Q: What chemical problem does this zinc-ribbon domain-containing protein from Eubacteriales pose for a binder?

A: Its helical surface mixes greasy side chains with polar and charged ones, so a partner must cover the former while satisfying the latter. Every structure here, and every gain, loss or tie, is computed rather than measured.

Q: The target reads: MDHNVSMLLEKIKVVAEQTRTGAVKAADRAGKKAGEMAQATRLNLQIFDRTTECEVLYKEIGKVIYDIHQGAETDEDVIERKLAQLDVLQGEISELRDELGALKTVCTCARCGRQCSRDDAYCAGCGSPL

The starting minibinder, with 63 residues, reads: SFEETFAELHIQAVKLAERRKEHGLMTEEDKQFLINELKGVAEYMEDPEVAEEYLKNLEEAAQ

Each step changes the parent, the best binder so far. Is binding lost with glutamate in place of Ala61?

A: No, it is predicted to be preserved. Ala61 rests against target Leu8. Glutamate keeps that contact, reaches target Met7 and forms a salt bridge with target Lys11, apparently to no net benefit. The parent stays.

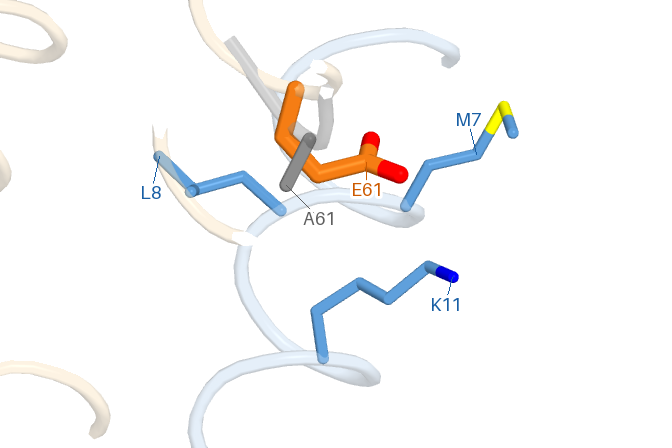
Glutamate in place of Ala61 near target Met7, Leu8 and Lys11, with the old side chain gray, the new orange and target residues blue. Dashes in these pictures mark polar contacts in a single prediction; the text follows the consensus of the predictions, so the two can differ.

Q: Would you expect tyrosine in place of Phe6, leucine in place of Ala13 and asparagine in place of Leu34 to loosen the hold?

A: Yes, the predicted hold loosens greatly. The original residues meet target Thr19, Leu45 and Phe48, respectively, but the variant has no reliable placement. Crowding at Leu45 or a polar amide against Phe48 might be responsible. The parent stays.

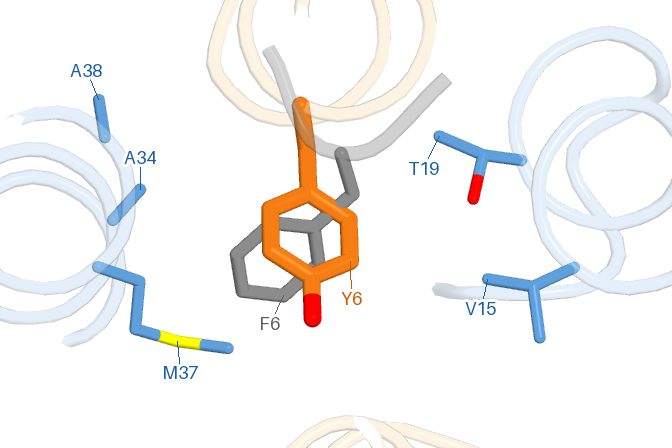
Tyrosine in place of Phe6, with target Val15, Thr19, Ala34, Met37 and Ala38.

Q: Could tyrosine in place of Gly40 boost affinity?

A: No, predicted binding stays level. Glycine only grazes target Met37, while the ring reaches target Arg114, outside the main site. The change is not kept.

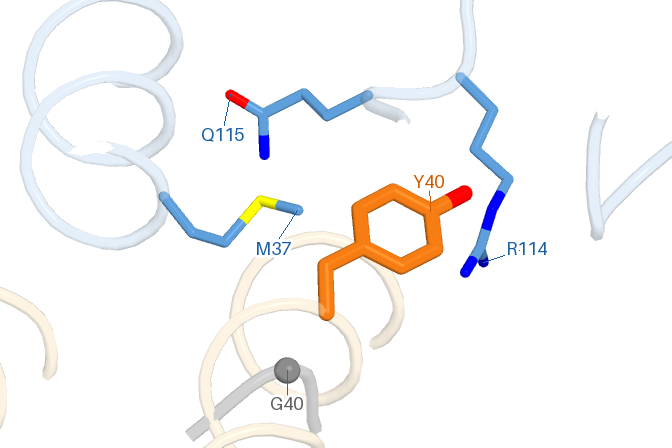
Tyrosine in place of Gly40, with target Met37, Arg114 and Gln115.

Q: Is it correct that arginine in place of Lys15 outperforms the parent?

A: Correct, it is predicted to bind better. Neither side chain holds a steady target contact, so the cause is unclear. The binder repositions: its His10, Ile11 and Val50 gain target Leu8, Leu9 and Val15, respectively, while its Tyr44 loses a backbone hydrogen bond to target Ala27. This becomes the parent.

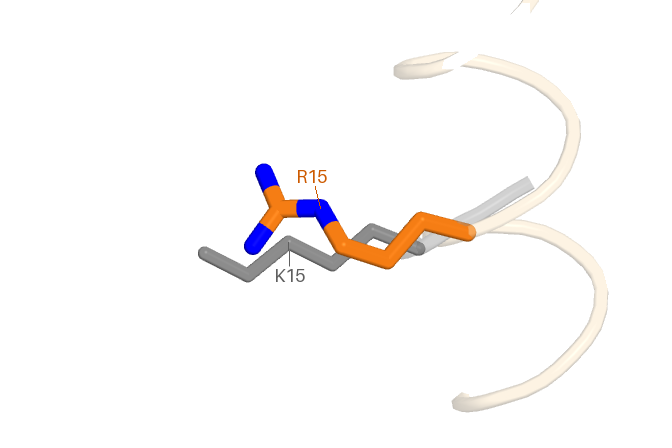
Arginine in place of Lys15, with the old binder overlaid on the new pose and no target residue near enough to draw.

Q: True or false: with leucine in place of Phe2, glutamine in place of Ala13 and threonine in place of Glu46, binding weakens.

A: True, predicted binding is much weaker. Leu2 keeps target Ala34, Gln13 keeps target Leu45, and Thr46 adds a backbone hydrogen bond to target Lys25. Yet the binder moves, losing target Leu8 and Leu9. As with leucine earlier, a larger residue at 13 may fit poorly, though neither is tested alone. The parent stays.

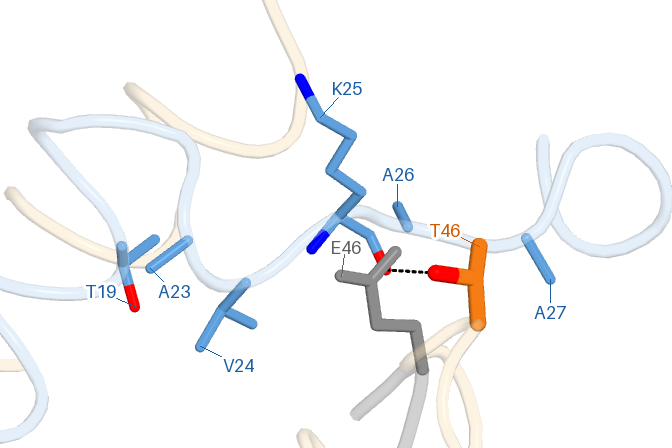
Threonine in place of Glu46, with target Thr19, Ala23, Val24, Lys25, Ala26 and Ala27.

Q: What is the effect of isoleucine in place of Leu34, isoleucine in place of Tyr44 and serine in place of Leu58?

A: Negative, and strongly so in the prediction. Ile34 still meets target Phe48, but Ile44 retains only Met37 of the target's Lys33, Ala34 and Met37 patch. Ser58 gives up a faint touch on target Leu8. Reduced coverage could contribute, as could isoleucine's branching near the helix backbone. The parent stays.

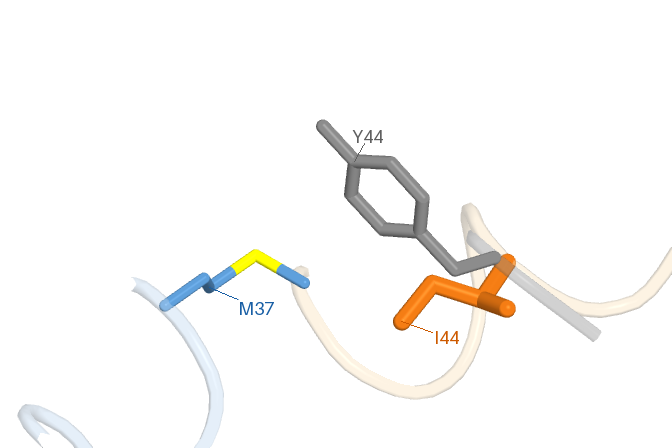
Isoleucine in place of Tyr44 beside target Met37, with the old binder overlaid on the new pose.

Q: Is binding lost with glutamine in place of Tyr44 alone?

A: No, predicted binding is preserved. Glutamine covers target Lys33, Ala34 and Met37 as tyrosine does, suggesting that reach matters more here than an aromatic ring. The parent keeps tyrosine.

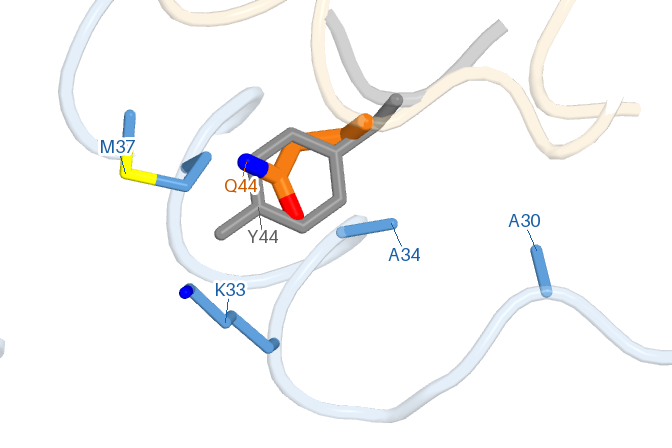
Glutamine in place of Tyr44, with target Ala30, Lys33, Ala34 and Met37.

Q: Would you expect proline in place of Leu9, glutamate in place of Asp30 and methionine in place of Phe33 to loosen the hold?

A: Yes, the modelled hold is far looser. Leu9 spans target Ala38, Thr41 and Arg42; proline keeps only Thr41 and tends to disrupt helices. Glu30 brings its negative charge near target Glu55. Phe33 lies against target Asn44 and Phe48, whereas methionine just brushes Phe48. Any of these could hurt, and none is kept.

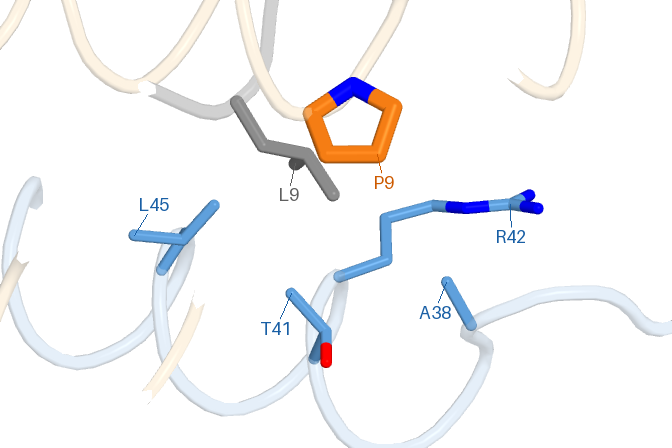
Proline in place of Leu9, with target Ala38, Thr41, Arg42 and Leu45.

Q: Could alanine in place of Glu18, glutamate in place of Leu25 and aspartate in place of Glu37 boost affinity?

A: No, they likely reduce it sharply. Position 18 makes little contact either way. Leu25 leans on target Glu55, which may repel a glutamate. Glu37 hydrogen-bonds to target Thr41 and Asn44, but the shorter aspartate bonds only to Asn44. The binder shifts, and its Arg20 loses the salt bridge to target Glu55. The parent stays.

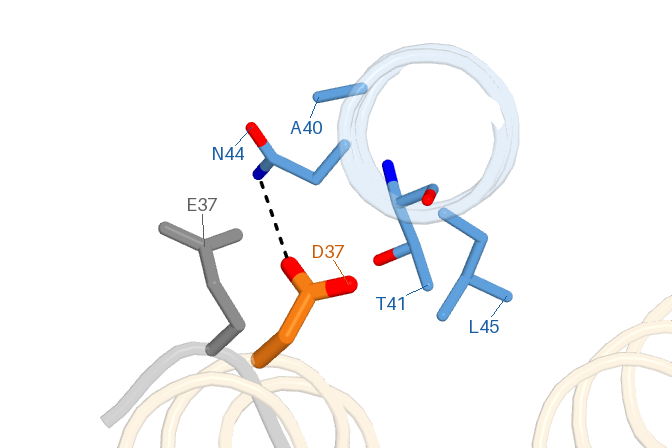
Aspartate in place of Glu37, with target Ala40, Thr41, Asn44 and Leu45.

Q: Is it correct that threonine in place of Glu18, with glutamine in place of Tyr44, outperforms the parent?

A: Incorrect, predicted performance is on par. Thr18 sheds only glancing contacts with target Met1 and Val5. Gln44 still covers target Ala34 and Met37, though here it misses Lys33. Neither change is kept.

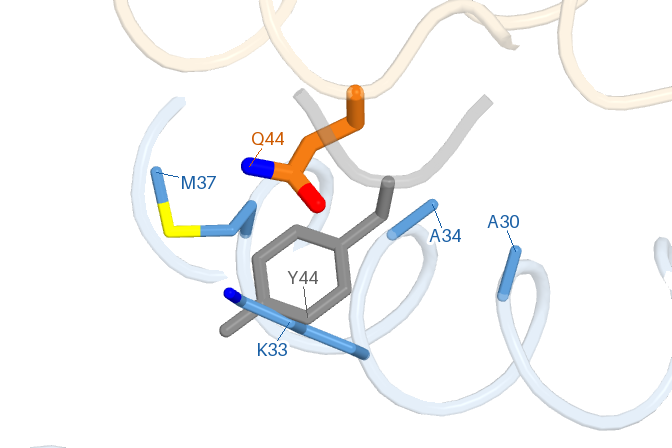
Glutamine in place of Tyr44, with target Ala30, Lys33, Ala34 and Met37.

Q: True or false: with serine in place of Ala7, glutamate in place of Val14 and histidine in place of Tyr54, binding weakens.

A: False, it is predicted to bind about as well. Ala7 skims target Ile12 and Ala16, Val14 meets target Val5, and Tyr54 meets target Ile12. The binder shifts and no replacement makes steady contact, so those contacts seem dispensable. The parent stays.

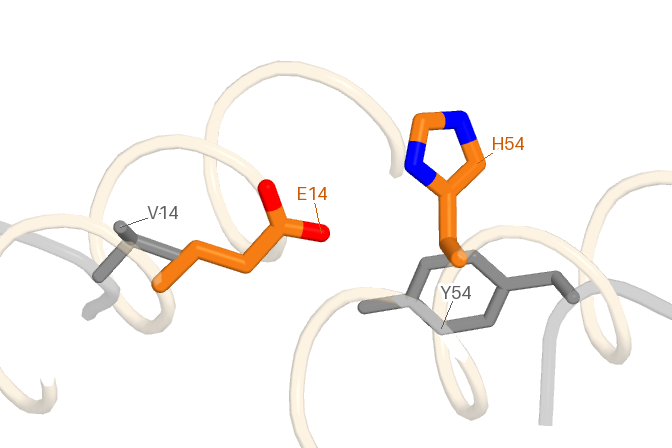
Glutamate in place of Val14 and histidine in place of Tyr54, with the old binder overlaid on the new pose and no target residue near enough to draw.

Q: What is the effect of valine in place of Glu3, tryptophan in place of Glu37 and leucine in place of Tyr54?

A: Negative, by a large predicted margin. In the parent, Glu3 touches target Thr19, Tyr54 touches target Ile12, and Glu37 bonds to target Thr41 and Asn44. The variant finds no dependable docking. Tryptophan is a suspect, since it is bulky and cannot accept hydrogen bonds as a carboxylate does. The parent stays.

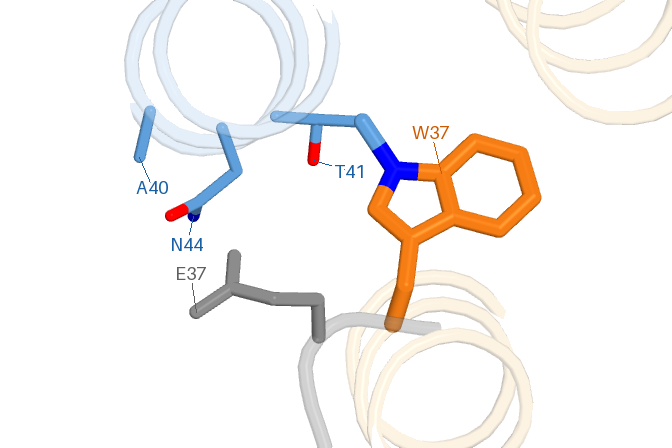
Tryptophan in place of Glu37, with target Ala40, Thr41 and Asn44.

Q: Is binding lost with methionine in place of Arg20 and arginine in place of Leu58?

A: Yes, predicted binding declines steeply, and the placement becomes uncertain. Arg20 lies along target Phe48, hydrogen-bonds to Thr52 and pairs with Glu55; methionine could mimic only the packing. Leu58 hardly meets target Leu8, but arginine there might disturb the binder's fold. The parent stays.

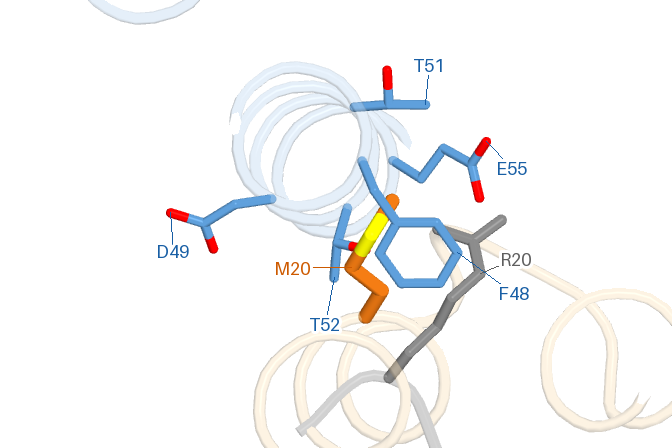
Methionine in place of Arg20, overlaid on the earlier pose, with target Phe48, Asp49, Thr51, Thr52 and Glu55.

Q: Would you expect serine in place of Leu16 and glutamine in place of Glu43 to loosen the hold?

A: No, the predicted hold tightens. Leu16 presses on target Leu45, Phe48 and Asp49. Serine gives up Leu45, keeps Phe48 and hydrogen-bonds to Asp49, plausibly suiting that carboxylate better. Position 43 has no steady contact either way, but its share cannot be separated. Both changes enter the parent.

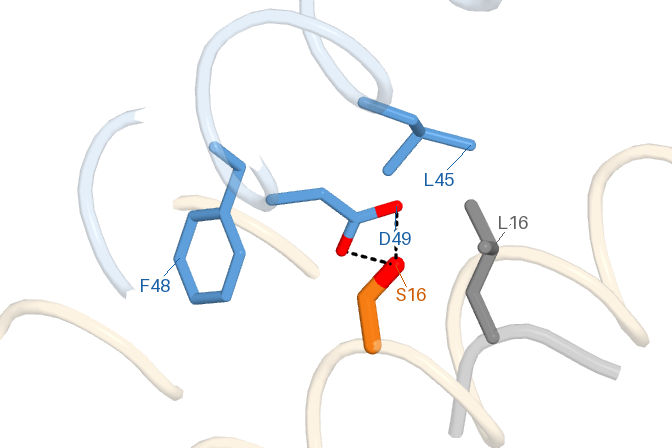
Serine in place of Leu16, with target Leu45, Phe48 and Asp49.

Q: Could phenylalanine in place of Leu34 boost affinity?

A: No, it likely stays level. The ring keeps target Phe48 and adds Leu45, but binder Ser16 loses Phe48, perhaps cancelling the gain. Leucine stays.

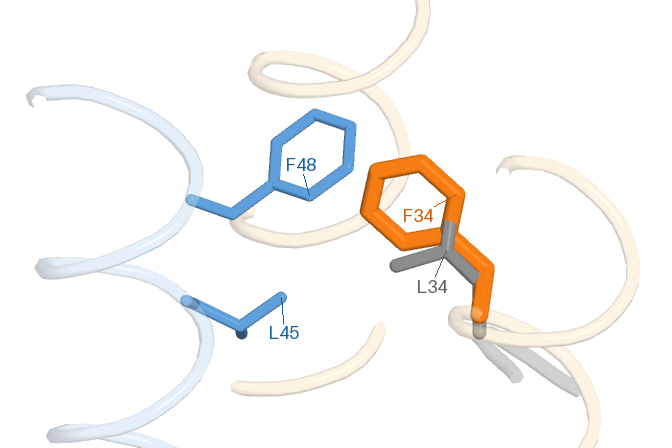
Phenylalanine in place of Leu34, with target Leu45 and Phe48.

Q: Is it correct that isoleucine in place of Leu38, leucine in place of Val41 and phenylalanine in place of Tyr44 outperform the parent?

A: Correct, together they are predicted to bind better. Leu41 keeps target Ala38 and Thr41 and extends to Met37. Phe44 covers the same patch as tyrosine without the hydroxyl, and Ile38 gains a light touch on target Thr41. Fuller nonpolar packing around Met37 may explain the gain, though no change is isolated. All are kept.

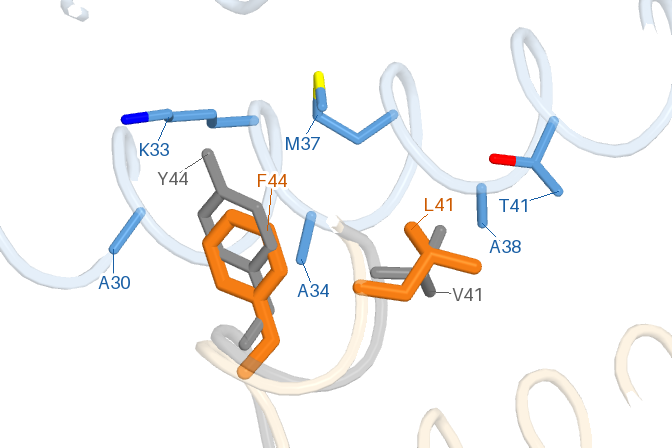
Phenylalanine in place of Tyr44 and leucine in place of Val41, with target Ala30, Lys33, Ala34, Met37, Ala38 and Thr41.

Q: Which design is best overall?

A: This last one, predicted to bind far better than the start, with a confidently modelled interface. It carries Arg15, Ser16, Ile38, Leu41, Gln43 and Phe44: SFEETFAELHIQAVRSAERRKEHGLMTEEDKQFLINEIKGLAQFMEDPEVAEEYLKNLEEAAQ

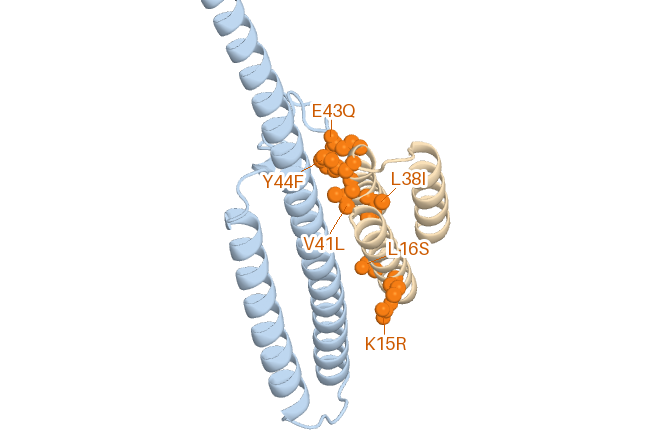
The final complex, with the target pale blue, the binder pale orange and side chains that differ from the start as orange spheres.

Q: What does this target want from a binder?

A: The predictions favor nonpolar cover from binder Phe2, Leu9, Leu41 and Phe44 along the target's Ala34 to Arg42 stretch, although glutamine also serves at 44. They favor small Ala13 against target Leu45, and binder Phe33 and Leu34 around target Phe48.

The favored polar partners are binder Glu37 for target Thr41 and Asn44, binder Ser16 and Arg19 for target Asp49, and binder Arg20 for target Thr52 and Glu55.

Judging from combined changes, avoid proline at binder position 9, bulk at 13, extra negative charge near target Glu55, and replacing binder Arg20 or Glu37. Added contacts at the margins bring no predicted gain by themselves.